# Mutating a minibinder against a Chromatiaceae transmembrane protein

The target was a transmembrane protein from Chromatiaceae, or possibly one domain of it.

Target sequence: MRDRSYPCRRRTRRLIVALLACAALGARAEVRETELAAAYLYNFSKFVTWPSDSFAGANAPLLLCVYGRPASGDALDTLDGKSAQGHTVRVERRARGAPLRDCHVVYVSLSEQPYLNPLLSTLAGRPTLTVSEAPGFAAAGGMIGFVQLDNRLRFEINLASTEGAGLTISSQLLKLATRVIRD

Starting minibinder sequence: DEQDDFQDFFFEVAEIRKNGRKTGREYRRLFRRRFGKAAESELMKFLFNMLLDMLDIDEEEEEEERRRR

Predicted structure:
Amino acid sequence: MRDRSYPCRRRTRRLIVALLACAALGARAEVRETELAAAYLYNFSKFVTWPSDSFAGANAPLLLCVYGRPASGDALDTLDGKSAQGHTVRVERRARGAPLRDCHVVYVSLSEQPYLNPLLSTLAGRPTLTVSEAPGFAAAGGMIGFVQLDNRLRFEINLASTEGAGLTISSQLLKLATRVIRD
Amino acid sequence: DEQDDFQDFFFEVAEIRKNGRKTGREYRRLFRRRFGKAAESELMKFLFNMLLDMLDIDEEEEEEERRRR
Repeated sequence: MRDRSYPCRRRTRRLIVALLACAALGARAEVRETELAAAYLYNFSKFVTWPSDSFAGANAPLLLCVYGRPASGDALDTLDGKSAQGHTVRVERRARGAPLRDCHVVYVSLSEQPYLNPLLSTLAGRPTLTVSEAPGFAAAGGMIGFVQLDNRLRFEINLASTEGAGLTISSQLLKLATRVIRD
Repeated sequence: DEQDDFQDFFFEVAEIRKNGRKTGREYRRLFRRRFGKAAESELMKFLFNMLLDMLDIDEEEEEEERRRR
């Protein structure tokens, strides 16, 4: 077919290909980011100190609860079975409304952002490390909030929330944080 | 900054590990070469140990380099 009067069809196909290419680049960046988030989450479990009565015994697991539907997919499952502070990390998925009292770490999935305030109110003062990618998580009273700065994954720490819950954050983690909220 | 550069290093090591075998000693040499004097800071050492632990990299050389003390 001779392209005479309608160059728009070729431009439309070029635009569709360009849009698909942009979507593929975004998906690849998201995969790398979720892997880095999992690495940070593992280090939080290693460098936060819980009150001594938070574990039923020396062989009790460190329970990492994934609350809601994480964008990270299976990246957090790679933490299951790793060692943190002499405890085996056990990863458990918890649906909205499931109990969280036994969790040492609660990863609050971005899916739970509309429900963040009542969730944090329920967990406030408990020695449960709360971590999320939700925007403003640390400012809202969460303990560790992931943030994006210049296309890099960073995190903030709400030190007042951690201290109010009886958790101790290592000085090394505090130095890594882009912001530490003390009030 | 150094934390941003370390994120790139993390993914470079992850990729190298997929395609070959290196010891913890070899990765530590890459780390020291990449970061120079900054590799001696406690914060950068903390980040490097985080990388080793997350990627389950062999630390036999690390025990020898504990050196000392």

All structures and binding effects described here came from computation, and none was measured.

## Mutant 1

Changing the binder's glutamine 3 to alanine was predicted to impair binding. Gln3, in the first helix, had rested against the target's Arg154 and Leu176 and hydrogen-bonded to the Leu176 backbone. The mutant could not be placed reliably on the target, perhaps because a methyl group was too short to reach these residues. The starting design remained the current lead.

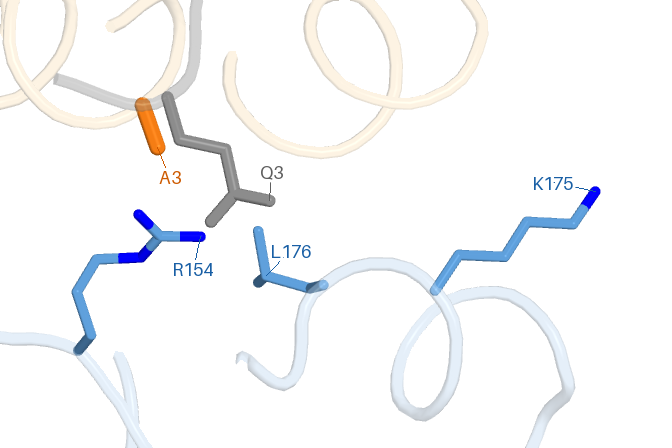
Glutamine 3 to alanine near Arg154, Lys175 and Leu176, with the old side chain gray, the new one orange and the target's residues blue. Dashes in these pictures mark polar contacts in a single prediction; some don't hold up in repeat predictions, and the text doesn't count them.

## Mutant 2

Aspartate 8 to tyrosine, together with methionine 50 to phenylalanine, lowered predicted affinity. Asp8 had formed a salt bridge with the target's Arg152, while Met50, in the binder's third helix, had lain against the target's Tyr40 and Asn43. No dependable binding mode emerged. Either the lost charge or the rigid ring at position 50 could have been responsible, and both mutations were dropped.

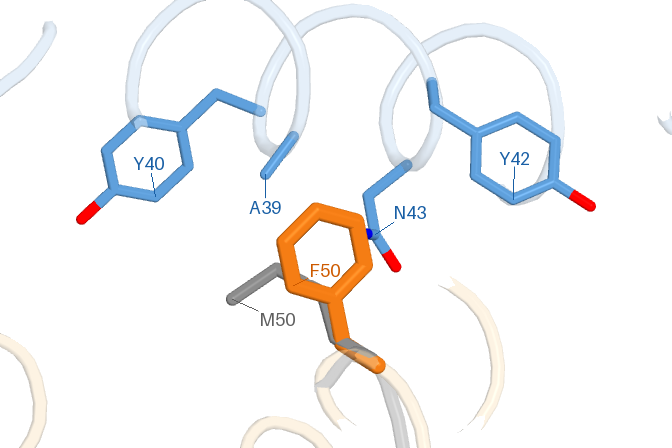
Methionine 50 to phenylalanine, laid onto the earlier design's pose, beside the target's Ala39, Tyr40, Tyr42 and Asn43.

## Mutant 3

The mutant combining methionine 50 to tyrosine with aspartate 56 to threonine scored below the current lead. Its position on the target was uncertain. Tyrosine may have fitted poorly where flexible methionine had met the target's Tyr40 and Asn43, and threonine could not reproduce the salt bridge from the binder's loop residue Asp56 to the target's Lys82. Neither was kept.

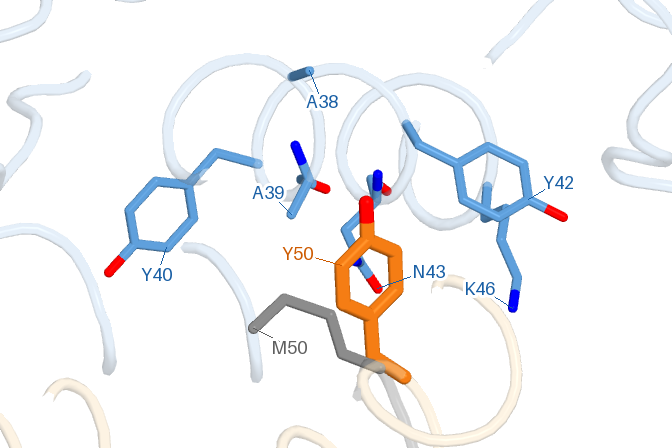
Methionine 50 to tyrosine, laid onto the earlier design's pose, with the target's Tyr40, Tyr42, Asn43 and Lys46 among the residues drawn.

## Mutant 4

On its own, aspartate 8 to alanine was predicted to destabilize the complex. It removed the carboxylate that had paired with the target's Arg152 and left no trustworthy model of the interface. Because alanine adds no bulk, the lost salt bridge was a plausible cause, and one that also fitted the tyrosine in mutant 2. Asp8 stayed.

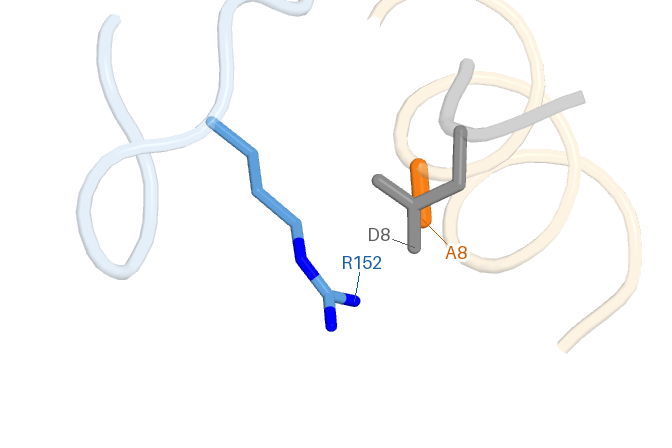
Aspartate 8 to alanine beside the target's Arg152.

## Mutant 5

Leucine 43 to glutamine and methionine 54 to alanine, both in the third helix, were together predicted to improve binding. The binder's Gln43 touched the target's Leu176, as leucine had. Ala54 kept the contact with the target's Ala39 and the backbone hydrogen bond to Lys82, but gave up methionine's contacts with Ala38, Tyr42 and Leu79. The contacts did not explain the gain, and neither mutation could be credited alone. This mutant became the current lead.

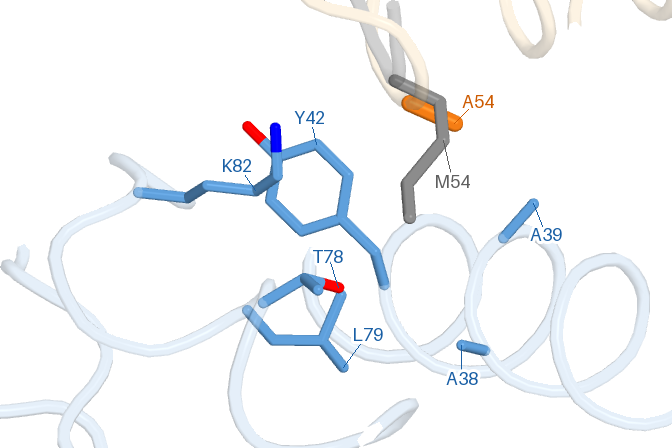
Methionine 54 to alanine among the target's Ala38, Ala39, Tyr42, Leu79 and Lys82.

## Mutant 6

Predicted affinity was lower after changing phenylalanine 11 to asparagine. The ring, on the binder's first helix, had covered the target's Arg32 and Leu36, whereas Asn11 reached only Arg32. A small polar amide is a poor partner for leucine, so the lost hydrophobic contact probably accounted for the decline. Phe11 was retained.

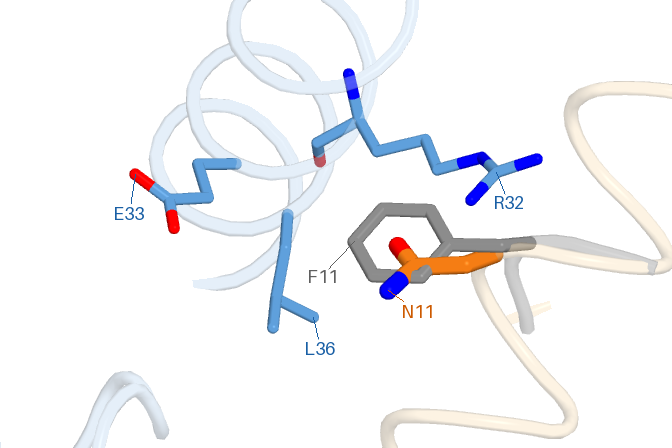
Phenylalanine 11 to asparagine near the target's Arg32, Glu33 and Leu36.

## Mutant 7

Phenylalanine 46 to tyrosine was predicted to impair binding severely. The binder's Phe46, in the third helix, had nestled among the target's Phe47, Gln172, Leu173 and Leu176. With just a hydroxyl added, the binder no longer docked convincingly. This largely hydrophobic site may have lacked either the room or a hydrogen-bonding partner for that group, and the mutation was discarded.

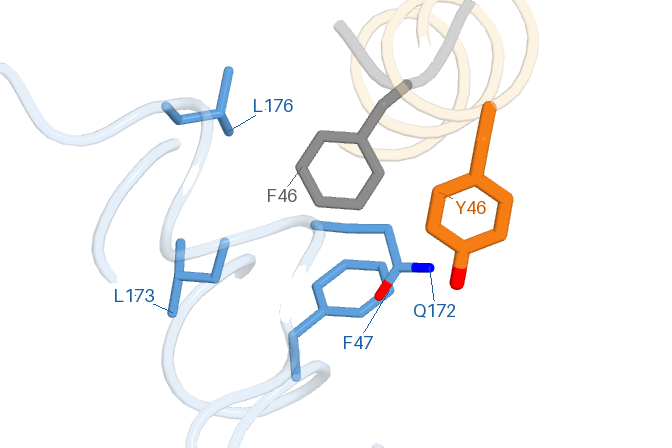
Phenylalanine 46 to tyrosine among the target's Phe47, Gln172, Leu173 and Leu176.

## Mutant 8

With glutamine 3 to isoleucine and alanine 14 to methionine, the design scored above the current lead. Ile3 gave up glutamine's hydrogen bond to the target's Leu176 backbone but packed against both Arg154 and Leu176. Farther along the first helix, Met14 reached the target's Glu35, where alanine had made no lasting contact.

Either mutation could have supplied the gain. Taken with mutant 1, the result suggested that position 3 needed some bulk more than it needed a hydrogen bond. Both were carried forward.

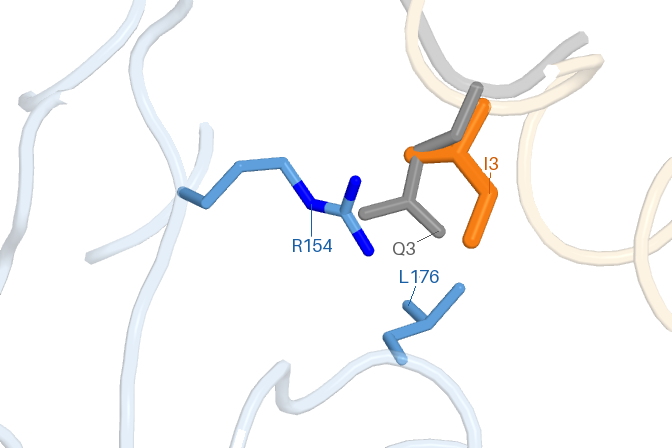
Glutamine 3 to isoleucine beside the target's Arg154 and Leu176.

## Mutant 9

Pairing glutamine 7 to valine with methionine 50 to leucine gave a much lower predicted affinity. Gln7, in the first helix, had touched the target's Leu36 and hydrogen-bonded to the backbone of Leu153, a bond that valine's side chain cannot make. Branched leucine may also have fitted less well than methionine against the target's Tyr40 and Asn43. With no reliable structure to separate these explanations, both mutations were set aside.

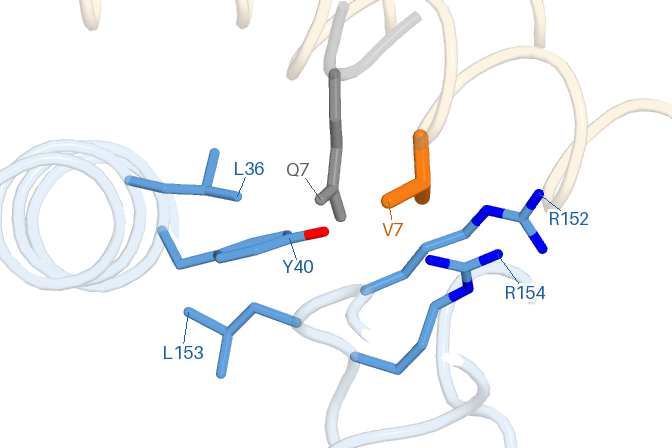
Glutamine 7 to valine near the target's Leu36, Tyr40, Arg152, Leu153 and Arg154.

## Mutant 10

Phenylalanine 46 to tryptophan, made alongside alanine 54 to glutamate, was predicted to destabilize the complex greatly. No credible bound arrangement was found. Tryptophan may have crowded the site lined by the target's Phe47, Leu173 and Leu176, while glutamate brought a charge to a position that had faced the target's nonpolar Ala39. The current lead was unchanged.

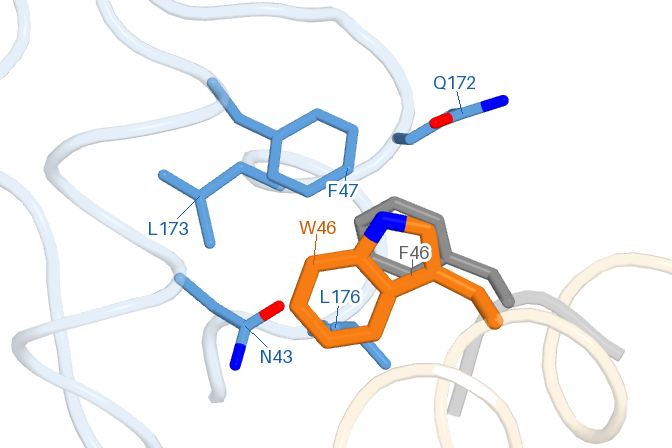
Phenylalanine 46 to tryptophan near the target's Asn43, Phe47, Gln172, Leu173 and Leu176.

## Mutant 11

The mutant carrying phenylalanine 11 to glutamate and phenylalanine 46 to methionine scored far below the current lead. Two aromatic rings disappeared at once, one from the target's Arg32 and Leu36 and the other from the site around its Phe47 and Leu173. Glutamate could in principle pair with arginine, and methionine is still hydrophobic, yet the binder found no well-defined placement. Both phenylalanines were kept.

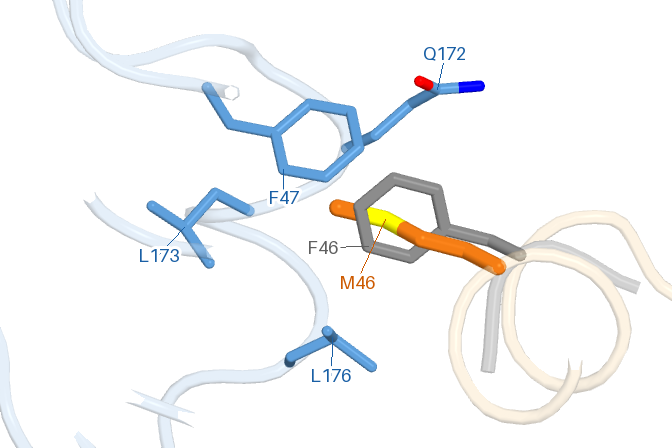
Phenylalanine 46 to methionine among the target's Phe47, Gln172, Leu173 and Leu176.

## Mutant 12

Alanine 54 to valine raised predicted affinity. Val54 still touched the target's Ala39, and a backbone hydrogen bond to Lys82 was present, although that bond had also appeared with alanine in mutant 5. Elsewhere, the binder's Phe10 gained a contact with the target's Glu35 while Met14 lost one. Valine may have filled the space beside Ala39 a little better, or subtly shifted the binder. This mutant took over as the current lead.

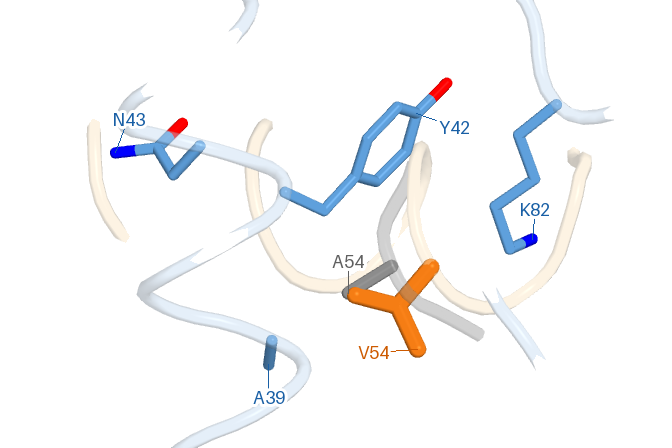
Alanine 54 to valine near the target's Ala39, Tyr42, Asn43 and Lys82.

## Mutant 13

Glutamine 7 to isoleucine, made alone, was predicted to impair binding sharply, and the complex could not be modelled with confidence. Isoleucine might have suited the target's Leu36, but it had no amide to bond with the Leu153 backbone. That bond, or glutamine's slender shape, therefore seemed important, which would also fit the valine in mutant 9. Gln7 was preserved.

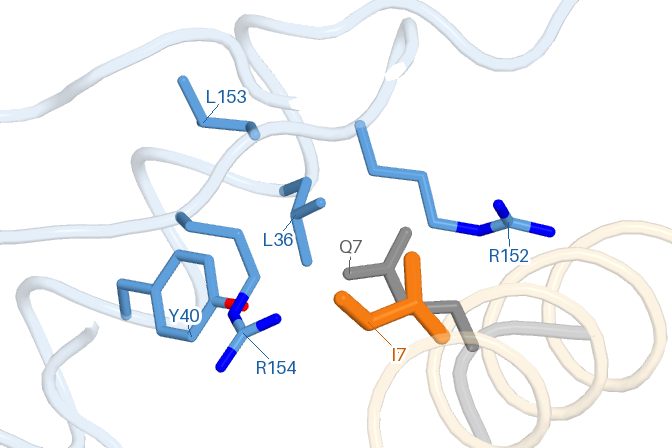
Glutamine 7 to isoleucine beside the target's Leu36, Tyr40, Arg152, Leu153 and Arg154.

## Mutant 14

Lysine 18 to arginine and aspartate 53 to asparagine were jointly predicted to stabilize the complex. On the first helix, Lys18 had lacked a consistent partner, whereas Arg18 formed a salt bridge with the target's Glu35. On the third, Asn53 exchanged aspartate's salt bridge to the target's Lys46 for packing against that lysine and a hydrogen bond to Asn43.

The binder's Met14 also regained the target's Glu35, and Met50 added a contact with Leu176 and a backbone hydrogen bond to Asn43. Meanwhile, the binder's Phe46 lost a contact with the target's Asn43, and Asp56 lost its salt bridge to Lys82. The new interactions apparently outweighed the losses, though neither mutation was tested alone. Both entered the current lead.

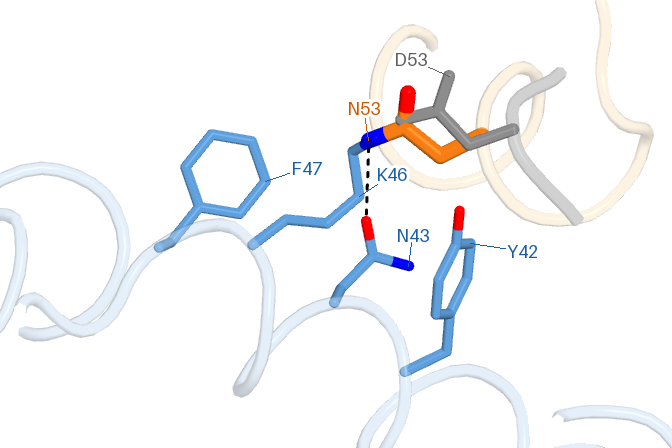
Aspartate 53 to asparagine near the target's Tyr42, Asn43, Lys46 and Phe47.

## Mutant 15

Predicted affinity fell steeply with glutamine 7 to phenylalanine plus asparagine 49 to histidine. The binder's Asn49, in the third helix, had only grazed the target's Phe47, while Gln7 had supplied the hydrogen bond to the target's Leu153 backbone. The mutant's placement was unresolved. Given mutant 13, losing glutamine was the likelier cause, although histidine could have contributed. Neither mutation was adopted.

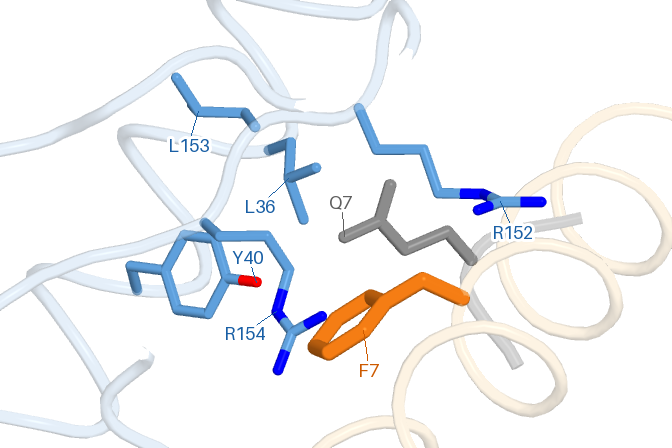
Glutamine 7 to phenylalanine near the target's Leu36, Tyr40, Arg152, Leu153 and Arg154.

## Mutant 16

Phenylalanine 11 to methionine, combined with methionine 50 to valine, was predicted to destabilize the complex substantially. No reliable interface remained to inspect. Methionine lacked the flat ring that had covered the target's Arg32 and Leu36, and valine was probably too short to span Tyr40, Asn43 and Leu176 as the binder's Met50 had. Keeping both positions hydrophobic was evidently not enough, and the current lead stood.

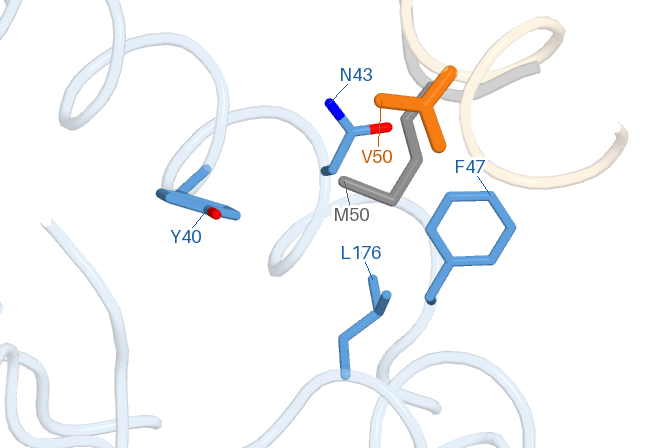
Methionine 50 to valine among the target's Tyr40, Asn43, Phe47 and Leu176.

## Mutant 17

Lysine 45 to glutamine, together with valine 54 to alanine, left predicted affinity essentially unchanged. Position 45, in the third helix, had no persistent contact before or after, and Ala54 preserved the packing on the target's Ala39 and the backbone bond to Lys82. The binder's Asp56 recovered its salt bridge to Lys82, while Met14 lost touch with the target's Glu35. Valine's earlier advantage may thus have depended on context, or Gln45 may have offset its loss. The current lead was retained.

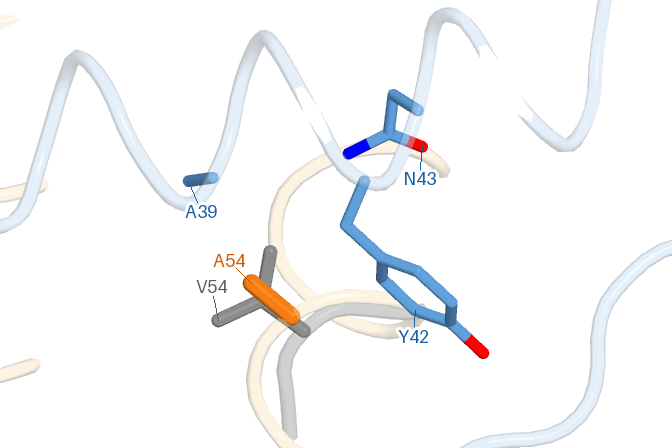
Valine 54 to alanine beside the target's Ala39, Tyr42 and Asn43.

## Mutant 18

Glutamine 7 to isoleucine, accompanied by lysine 37 to glutamate, scored far below the current lead and yielded no convincing bound structure. The binder's Lys37 lay in a loop without a regular target partner, whereas Gln7 had engaged the target's Leu36 and Leu153. Isoleucine alone had caused a large predicted loss in mutant 13, so it probably sufficed here too. Both mutations were left behind.

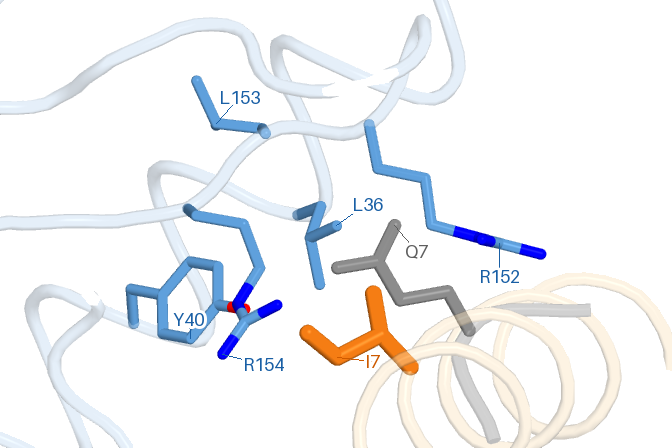
Glutamine 7 to isoleucine near the target's Leu36, Tyr40, Arg152, Leu153 and Arg154.

## The resulting design and the target's preferences

Mutant 14 was the best design overall, with a confidently modelled interface and a predicted affinity far higher than the starting design's. It had accumulated Ile3, Met14, Arg18, Gln43, Asn53 and Val54.

Final sequence: DEIDDFQDFFFEVMEIRRNGRKTGREYRRLFRRRFGKAAESEQMKFLFNMLLNVLDIDEEEEEEERRRR

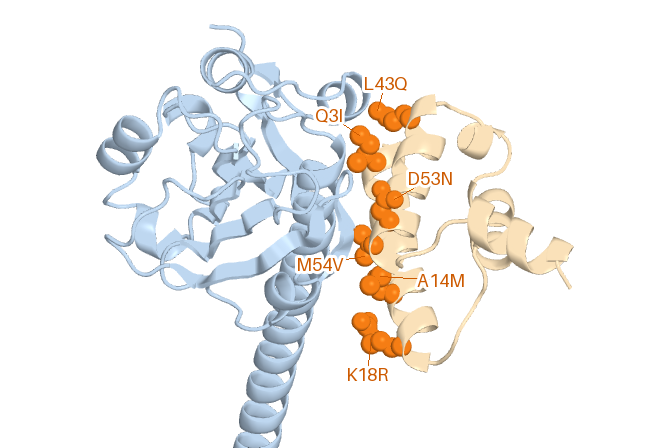
The whole final complex, with the target pale blue, the binder pale orange and the side chains that differ from the start shown as orange spheres.

On the binder's first helix, the predictions favored glutamine at position 7 to bond with the target's Leu153 backbone, aspartate at 8 to pair with Arg152, and phenylalanine at 11 to cover Arg32 and Leu36. They also favored some bulk at position 3, against the target's Arg154 and Leu176. The binder's Met14 and Arg18 both reached the target's Glu35, though each arrived with another mutation. The binder's Asp1 and Asp4 paired with the target's Arg154, and Phe10 packed on Glu35, Leu36 and Ala39, but these were never varied.

On the third helix, the predictions favored phenylalanine at position 46, among the target's Phe47, Gln172, Leu173 and Leu176. Flexible methionine appeared to suit position 50, although every replacement came with a second mutation. The binder's Gln43 and Leu47 bordered the target's Leu176, Asn53 offered an amide to the target's Asn43, and a small nonpolar residue at 54, valine or alanine, suited the target's Ala39.

The predictions argued most strongly against hydrophobic replacements for the binder's Gln7 and against disturbing Phe46, even by a hydroxyl. They also disfavored removing the charge at position 8, shrinking position 3 to alanine, giving up the ring at 11 and, more tentatively, placing aromatic or branched side chains at 50.